# Reading a minibinder interface, one replacement at a time

The target is a glycosyl transferase family 28 C-terminal domain-containing protein from unclassified Bacteroidota.

Target sequence: MDIYRNVAVISGLEPHRTILQERLLKLFARKAEKSLIVEGKPADTVRHRQIYGVDVVSHLDDTDLAFVLQNADNIYCRSGYSTLMDLYALGINRATLIPTPGQTEQEYLAEYFANKGFEVMKQWEV

Starting binder, 64 residues: MTLAEEVYEEIVAELDKQKIIELLDVMKVSLDIAKKHPELTSEQLEEIYNMVGNKYMERLMARQ

Predicted starting complex, target first:
Amino acid sequence: MDIYRNVAVISGLEPHRTILQERLLKLFARKAEKSLIVEGKPADTVRHRQIYGVDVVSHLDDTDLAFVLQNADNIYCRSGYSTLMDLYALGINRATLIPTPGQTEQEYLAEYFANKGFEVMKQWEV
Amino acid sequence: MTLAEEVYEEIVAELDKQKIIELLDVMKVSLDIAKKHPELTSEQLEEIYNMVGNKYMERLMARQ
Repeated sequence: MDIYRNVAVISGLEPHRTILQERLLKLFARKAEKSLIVEGKPADTVRHRQIYGVDVVSHLDDTDLAFVLQNADNIYCRSGYSTLMDLYALGINRATLIPTPGQTEQEYLAEYFANKGFEVMKQWEV
Repeated sequence: MTLAEEVYEEIVAELDKQKIIELLDVMKVSLDIAKKHPELTSEQLEEIYNMVGNKYMERLMARQ
């Protein structure tokens, strides 16, 4: 796996998964450093493509996901409980959390961690 | 009981014993106990973490 300075790990259901991906793609396309978006679309094989100079992969196995997250400077992800457990288990204590609009648990968790060193963005602000 | 259910029960028992009321402490106890079970798959870990979250998040959100 390459090292990416900006990494997004997208999860959850449509249409919000696609909305977030498109916003992060535009954000990452402006950055000078190498960027990766993990789509959260498991399939039989990993699909890899590049859009506007941003690498986009359908999904990663646990080893590759841990590697890209642990080497990233800037992480963007949803604020779901199991996602935050995964970050915690990896020793990752900084990320930009983007709660799914209308998901009260994700909104609560984003607010909780905003006081713990995490950044929070509403989806429409991405 | 499945292995995931047994580990979940172990986590709940420890949380109750320590009277844990803080989200980060729930997460820490969950991780520490899960690490004692290296035979757990990623799918089983996800199941366990979701069960713990479902049990405690409603309580924690109500406290705010």

Every structure and binding effect described here is a computed estimate, not a measurement, and would need experiments to confirm it.

## Helix 3 beside target S82 and M85

Q: The first template is the starting design. Its E46, on binder helix 3, sits near target S82 and makes only light contact. Can I order E46K without worrying about losing binding?

A: Yes, predicted binding should hold steady, so the template stays as it is. K46 still brushes target S82 and little else. The swap reverses the side chain's charge, yet the contact is so slight that the change probably has little to act on.

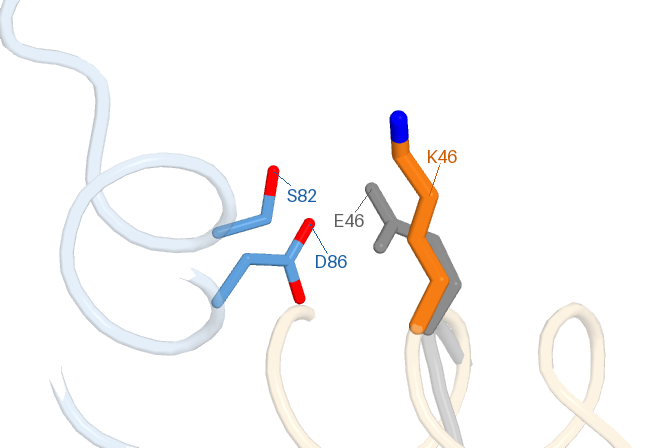
The E46K replacement on the binder, with the old side chain in gray, the new one in orange and target residues S82 and D86 in blue. Only one of the repeated predictions is pictured each time, with dashes for its possible hydrogen bonds; a bond that most other predictions lack is treated as absent in the text.

Q: One helical turn further along, the template's Y49 rests against target Y81 and M85. Does Y49M improve binding to the target?

A: No, the mutant is predicted to bind worse, and Y49 stays. M49 keeps its contact with target M85 but loses Y81. Binder L24 and L31 pick up contacts with target Y88 and M85, which evidently don't make up the difference. A likely reason is that an aromatic ring suits target Y81 better than methionine's flexible chain.

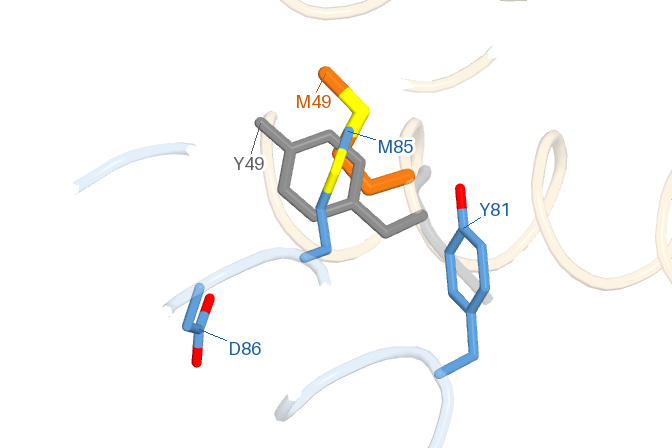
The Y49M replacement on the binder, shown with target residues Y81, M85 and D86.

## The start of helix 2 and the far end of helix 3

Q: Binder helix 2 begins with L23, which is buried against target Y81, Y112 and F113. Further along, binder K28 only grazes target Y88. Does the double replacement L23D and K28P disrupt the binder's association with the target?

A: Yes, association is predicted to be badly disrupted, and neither replacement is kept. The model no longer settles on a trustworthy arrangement of the two proteins, so there are no new contacts to read. Aspartate puts a charge where a greasy side chain met aromatic rings, and proline tends to break helices. Either could be responsible, and this mutant can't separate them.

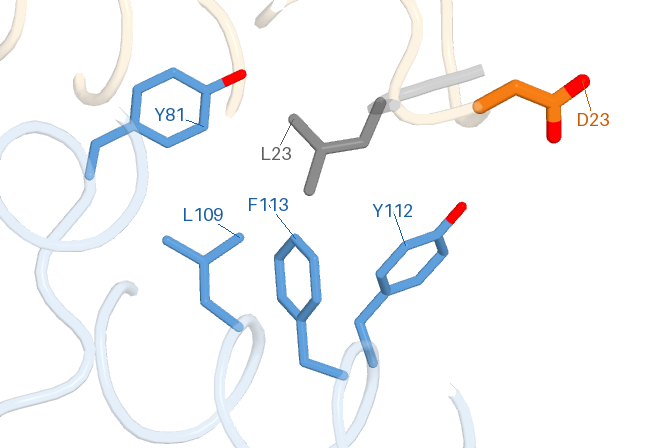
The L23D replacement on the binder, shown with target residues Y81, L109, Y112 and F113.

Q: On helix 3, the template's S42 hydrogen-bonds to target D62, while M57 lies across target Y81, E105, Y108 and L109. Can I order S42N plus M57R without worrying about losing binding?

A: No, binding likely drops, and by a large margin in the prediction. The template is unchanged. N42 keeps the hydrogen bond to target D62 and adds some packing there, but R57 touches only target E105. Arginine's charge may pair with that glutamate, though it seems a poor trade for methionine's broad nonpolar contact. With two replacements made together, that remains a suspicion.

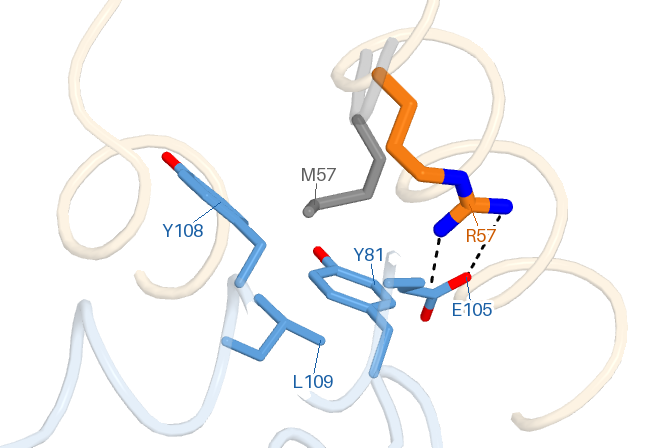
The M57R replacement on the binder, shown with target residues Y81, E105, Y108 and L109.

Q: Now take M57 alone, with the same four target neighbors: Y81, E105, Y108 and L109. Does M57N improve binding to the target?

A: No, it makes predicted binding much worse, so M57 stays. N57 has no lasting contact with the target, and a new contact between binder V52 and target Y81 doesn't rescue the mutant. Asparagine is shorter and more polar than methionine, which probably leaves this greasy patch unfilled. Here the loss belongs to position 57 alone, which makes M57R a plausible culprit in the previous pair without proving it.

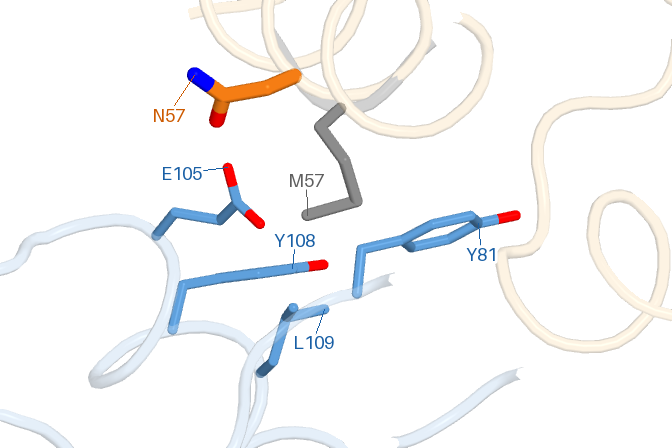
The M57N replacement on the binder, shown with target residues Y81, E105, Y108 and L109.

Q: Back at the start of helix 2, the template's L23 packs against target Y81, Y112 and F113. At the binder's tail, Q64 leans on target Y108. Does L23Y together with Q64H disrupt the binder's association with the target?

A: Yes, association is predicted to be severely disrupted, and the template keeps both original residues. Y23 now meets target Y108, L109 and Y112 but gives up Y81 and F113, while H64 has no steady contact. Tyrosine may simply be too bulky for the space leucine filled. The change at Q64 could also contribute, so the blame stays shared.

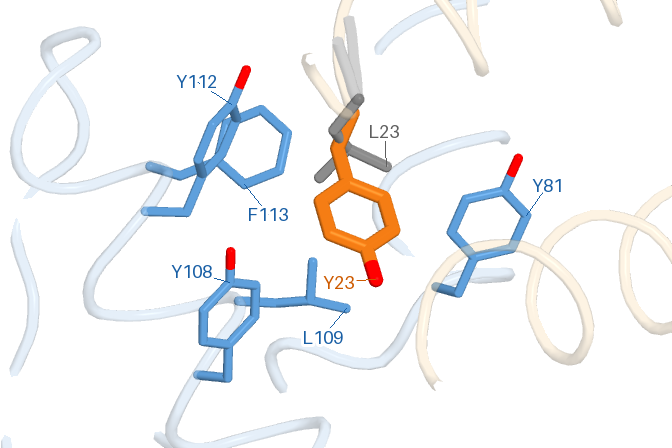
The L23Y replacement on the binder, shown with target residues Y81, Y108, L109, Y112 and F113.

## Either side of target Y81 and Y88

Q: The template's V52, on helix 3, comes close to target Y81 but scarcely makes contact. Can I order V52R without worrying about losing binding?

A: No, binding is predicted to fall sharply, and V52 stays. The model finds no arrangement it can trust for this mutant, so the fate of individual contacts is unknown. A long, charged arginine is probably hard to accommodate so near target Y81. Light contact in a model doesn't mean a position is free to change.

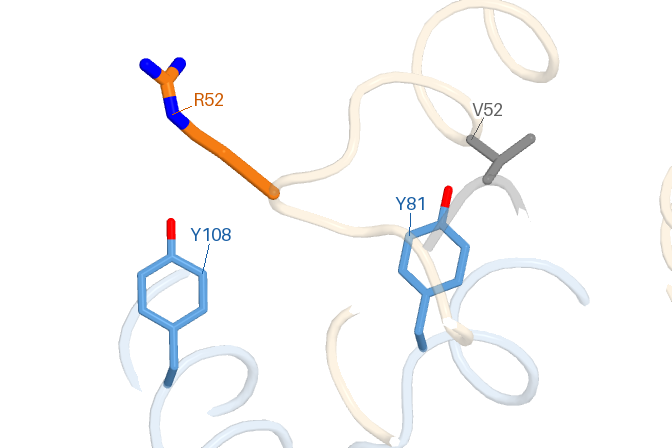
The V52R replacement, with the mutant laid onto the earlier design's pose and target residues Y81 and Y108 shown.

Q: Toward the far end of helix 2, the template's L31 packs against target Y88 and A89. Does L31H improve binding to the target?

A: Yes, binding is predicted to be plainly better, and H31 joins the template. The new side chain packs against the same two target residues, so the list of contacts doesn't explain the gain. One possibility is that histidine's aromatic ring is a better partner for target Y88 than leucine is.

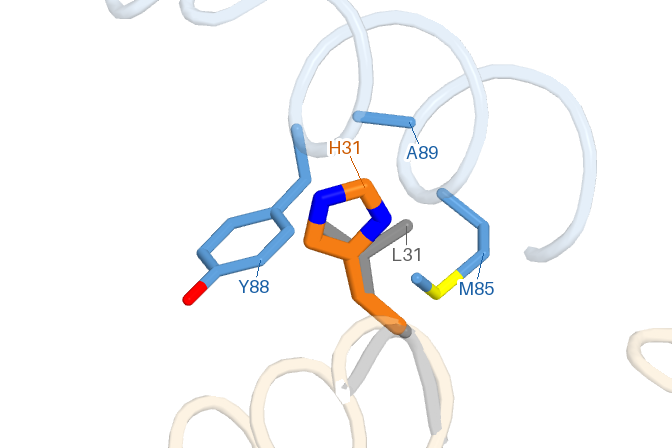
The L31H replacement on the binder, shown with target residues M85, Y88 and A89.

## The loops, and helix 3 again

Q: With H31 in place, look at E22, in the loop just before helix 2. It hydrogen-bonds to target Y112 and packs against it. Does E22V disrupt the binder's association with the target?

A: No, association is predicted to be essentially unaffected, and the template keeps E22. That holds even though V22 only skims target Y112. Binder L24 also loses a backbone hydrogen bond to Y112, and binder S30 loses its packing on target M85. The polar contact made by E22 is probably worth little overall.

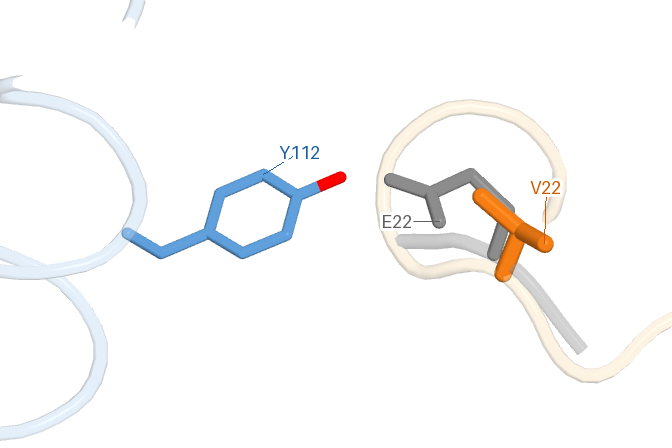
The E22V replacement on the binder, shown with target residue Y112.

Q: The template's E46 still sits lightly beside target S82. Can I order E46Q without worrying about losing binding?

A: Yes, binding should hold steady according to the prediction, and E46 remains in the template. Q46 makes slight contact with target S82 and D86, while binder S30 loses its packing on target M85. Removing the charge changes as little as reversing it did, which suggests that charge at position 46 matters little.

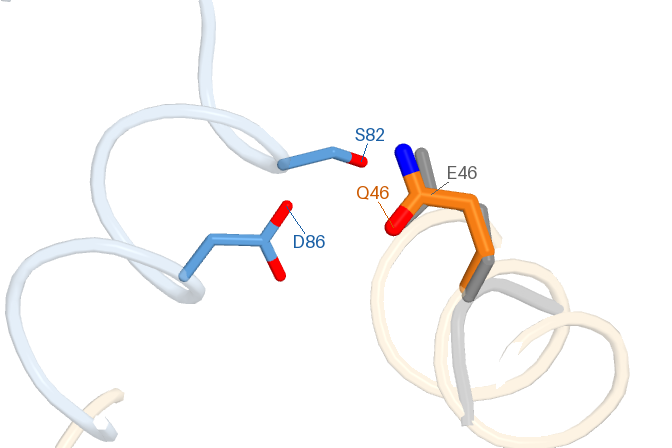
The E46Q replacement on the binder, shown with target residues S82 and D86.

Q: In the template, G53 on helix 3 faces target Y81 but, with no side chain to offer, hardly meets it. Does G53A improve binding to the target?

A: Yes, the mutant is predicted to bind better, and A53 becomes part of the template. A53 packs on target Y81, and so now do its binder neighbors Y49 and V52. There are losses too: L24's backbone hydrogen bond to target Y112 and S30's packing on target M85. Alanine's small nonpolar methyl group likely gives Y81 a little more surface to rest on.

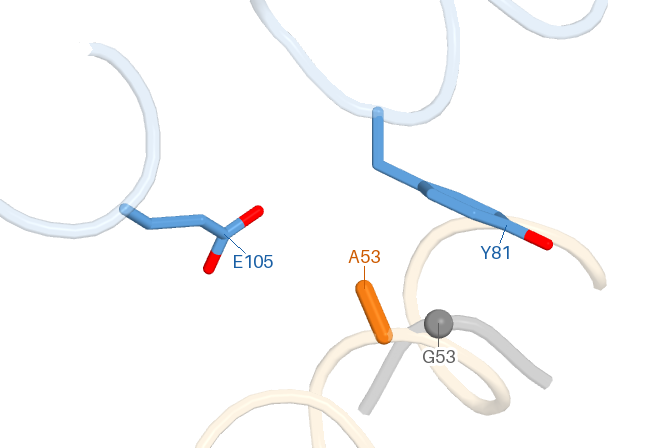
The G53A replacement on the binder, shown with target residues Y81 and E105.

Q: K19 lies in the loop leading to helix 2 and has no steady contact with the target. Does K19N disrupt the binder's association with the target?

A: No, predicted association is unaffected, and K19 stays in the template. N19 doesn't reach the target either. With no contact before or after, a neutral result is what one would expect.

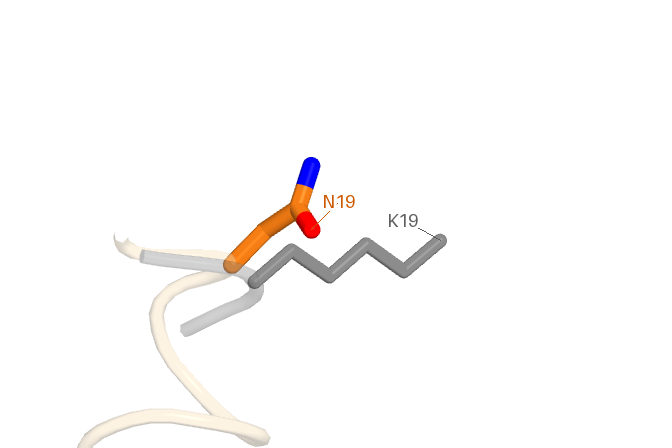
The K19N replacement on the binder, with no target residue close enough to be drawn.

## Helix 2 against target Y81, M85 and Y112

Q: The template, now carrying H31 and A53, has E22 hydrogen-bonded to target Y112 and packed on it. Next to it, L23 is packed among target Y81, L109, Y112 and F113. Can I order E22S plus L23Q without worrying about losing binding?

A: No, binding likely drops a great deal in this prediction, and both original residues stay. S22 only brushes target Y112. Q23 holds on to L109 and Y112, and its backbone hydrogen-bonds to Y112, but it loses Y81 and F113. Binder M61 also loses target E105. Since E22V alone was neutral, the polar glutamine in a greasy pocket is the likelier problem, though E22S was never tried by itself.

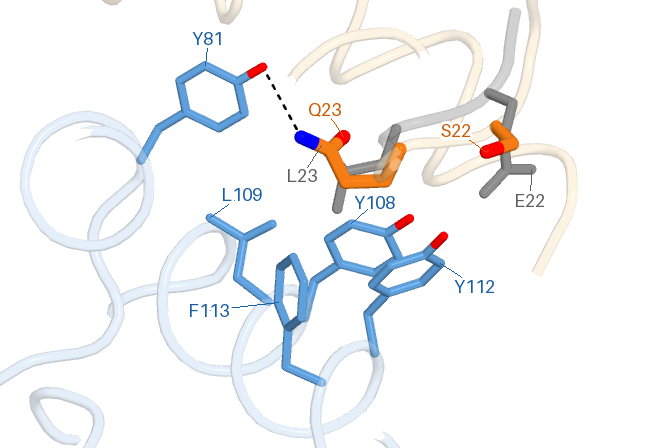
The L23Q and E22S replacements on the binder, shown with target residues Y81, Y108, L109, Y112 and F113.

Q: E46 on helix 3 remains in light contact with target S82. Does E46Y improve binding to the target?

A: No, it's predicted to be roughly neutral, and E46 is retained. This is despite a richer set of contacts: Y46 packs on target S82 and D86 and hydrogen-bonds to D86. The contacts alone would suggest a gain, and they don't explain why none appears.

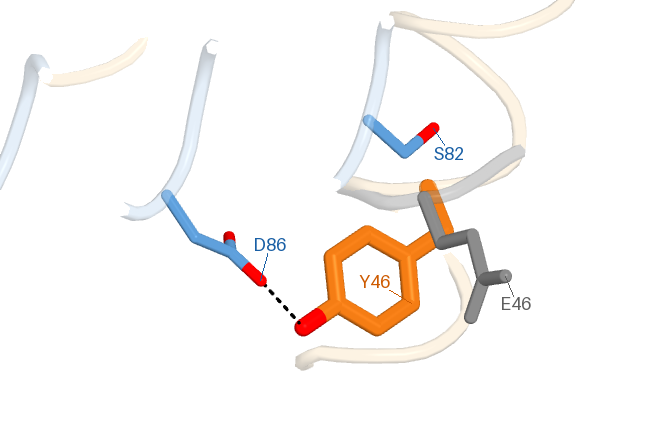
The E46Y replacement on the binder, shown with target residues S82 and D86.

Q: The template's L23 touches target Y81, L109, Y112 and F113, while S30, further along helix 2, barely reaches target Y81 and M85. Does L23I with S30L disrupt the binder's association with the target?

A: Yes, association is predicted to weaken, and the template keeps L23 and S30. I23 loses target F113, and binder V52 loses target Y81, even though L30 now packs on target Y81 and M85. Isoleucine is as greasy as leucine but differently shaped, so fit may matter at position 23. The pair can't show whether L30 helps or hurts.

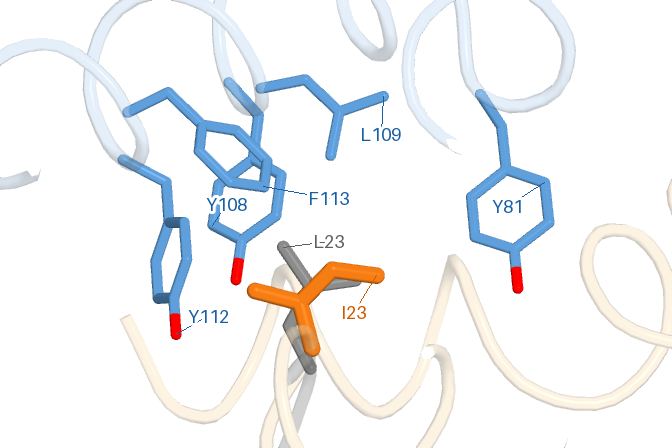
The L23I replacement on the binder, shown with target residues Y81, Y108, L109, Y112 and F113.

Q: S30 comes up again, still in slight contact with target Y81 and M85, this time alongside L60, which sits lightly against target Y108 near the end of helix 3. Can I order S30N plus L60V without worrying about losing binding?

A: Yes, binding should improve, according to the prediction, and both replacements enter the template. N30 hydrogen-bonds to target Y81 and packs on M85, while V60 packs on target Y108, as does binder Y56. L24 regains its backbone hydrogen bond to target Y112 but loses K116, and M57 loses Y81 and L109. Asparagine offers both polar and packing contact beside a tyrosine, which may help, but the gain can't be assigned to either replacement.

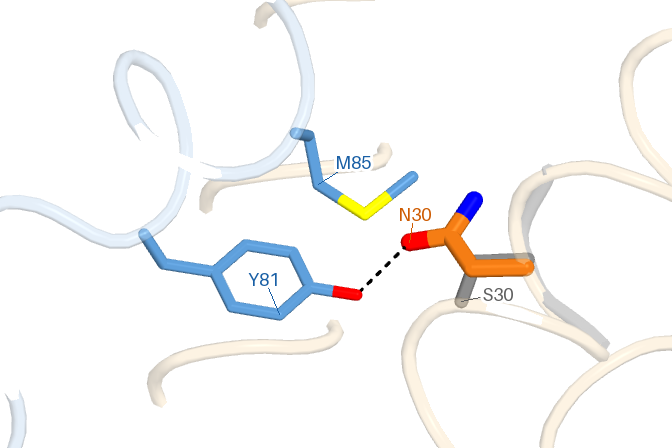
The S30N replacement on the binder, shown with target residues Y81 and M85.

## The middle of helix 2, and N50 across from it

Q: M27 sits mid-helix and touches five target residues: Y81, L84, M85, Y88 and F113. Does M27H improve binding to the target?

A: No, the mutant is predicted to bind far worse, and M27 stays. The model offers no dependable arrangement, so the new contacts can't be read. Histidine is more polar than methionine, which probably makes it a poor fit among so many nonpolar and aromatic neighbors.

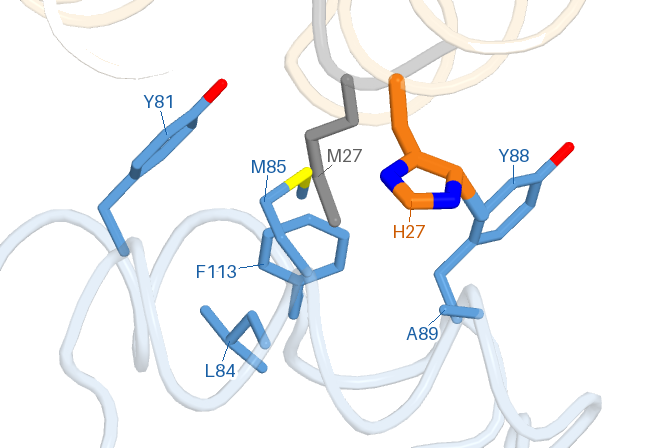
The M27H replacement on the binder, shown with target residues Y81, L84, M85, Y88, A89 and F113.

Q: What about a charge at the same spot, where M27 meets target Y81, L84, M85, Y88 and F113? Does M27E disrupt the binder's association with the target?

A: Yes, association is predicted to be strongly disrupted, and M27 stays again. The binder is modelled in a different position, where E27 has only faint contact with target K41. Burying a negative charge among greasy side chains is unfavorable, which may be why the original arrangement is lost.

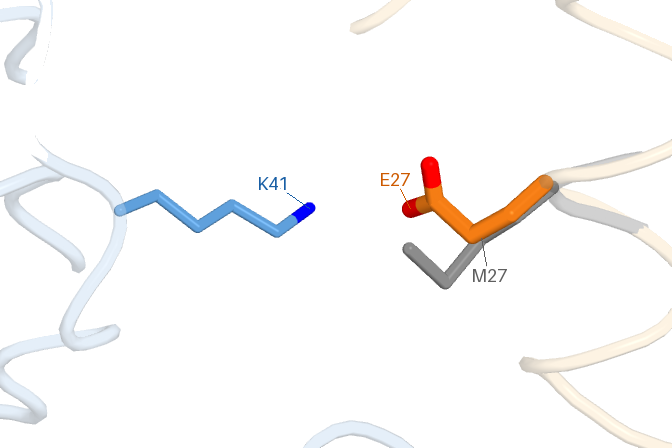
The M27E replacement, with the old binder laid onto the new pose and target residue K41 shown.

Q: In the current template, N50 on helix 3 hydrogen-bonds to target S82. Can I order N50Y without worrying about losing binding?

A: Yes, binding should hold about steady in the prediction, and the template keeps N50. Y50 has no steady contact with the target, so the hydrogen bond is gone. Binder L24 regains target K116, while binder E46 ends up near target D86, which carries the same charge. That single hydrogen bond is probably not decisive.

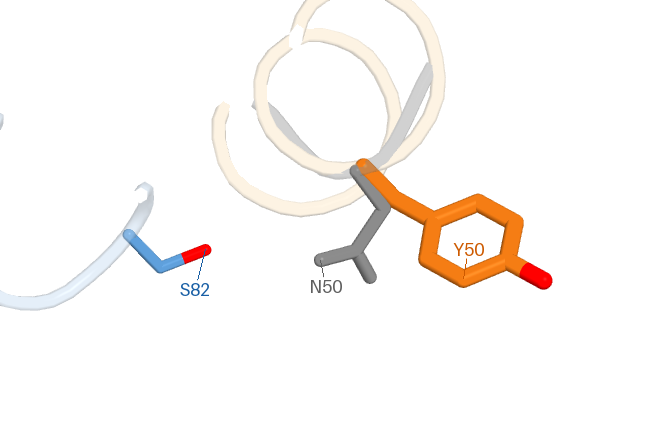
The N50Y replacement on the binder, shown with target residue S82.

## The finished interface

The best design overall is the last template, which carries S30N, L31H, G53A and L60V. It is predicted to bind far better than the starting design.

Final binder: MTLAEEVYEEIVAELDKQKIIELLDVMKVNHDIAKKHPELTSEQLEEIYNMVANKYMERVMARQ

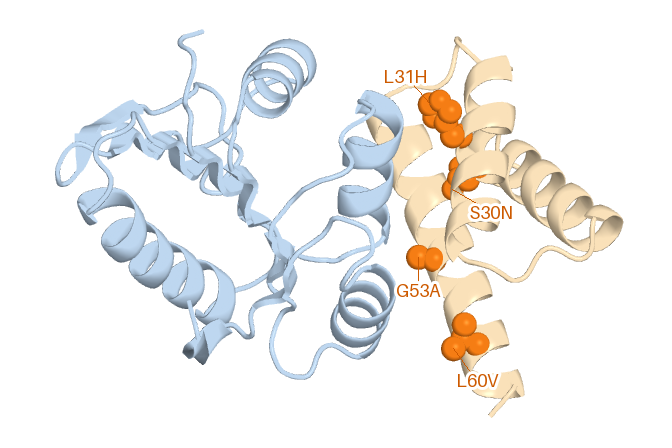
The whole final complex, with the target in pale blue, the binder in pale orange and the side chains that differ from the start as orange spheres.

## What this target wants from a binder

The predictions favor a greasy, well-fitted face built from binder helices 2 and 3, set against target Y81, M85, Y88, Y108, Y112 and F113.

Methionine at binder positions 27 and 57 carries much of it. Single replacements with histidine or glutamate at 27, or asparagine at 57, are all predicted to be very costly. Leucine looks best at 23, where aspartate, tyrosine, glutamine and isoleucine all did worse, though each was tested with a second replacement. Tyrosine is favored over methionine at 49, and arginine should be avoided at 52.

Small refinements around this core also count. Histidine is favored over leucine at 31, and alanine over glycine at 53. Asparagine at 30 with valine at 60 is favored as a pair, with the credit unassigned.

The rim is more forgiving. Position 46 tolerates lysine, glutamine or tyrosine, and E22V, K19N and N50Y are each close to neutral. S42 keeps a hydrogen bond to target D62, but its replacement was never tested alone, so its importance is open.

The broad lesson is to protect the greasy contacts first, keep charges out of them, and not to count on an extra polar contact at the rim to improve predicted binding.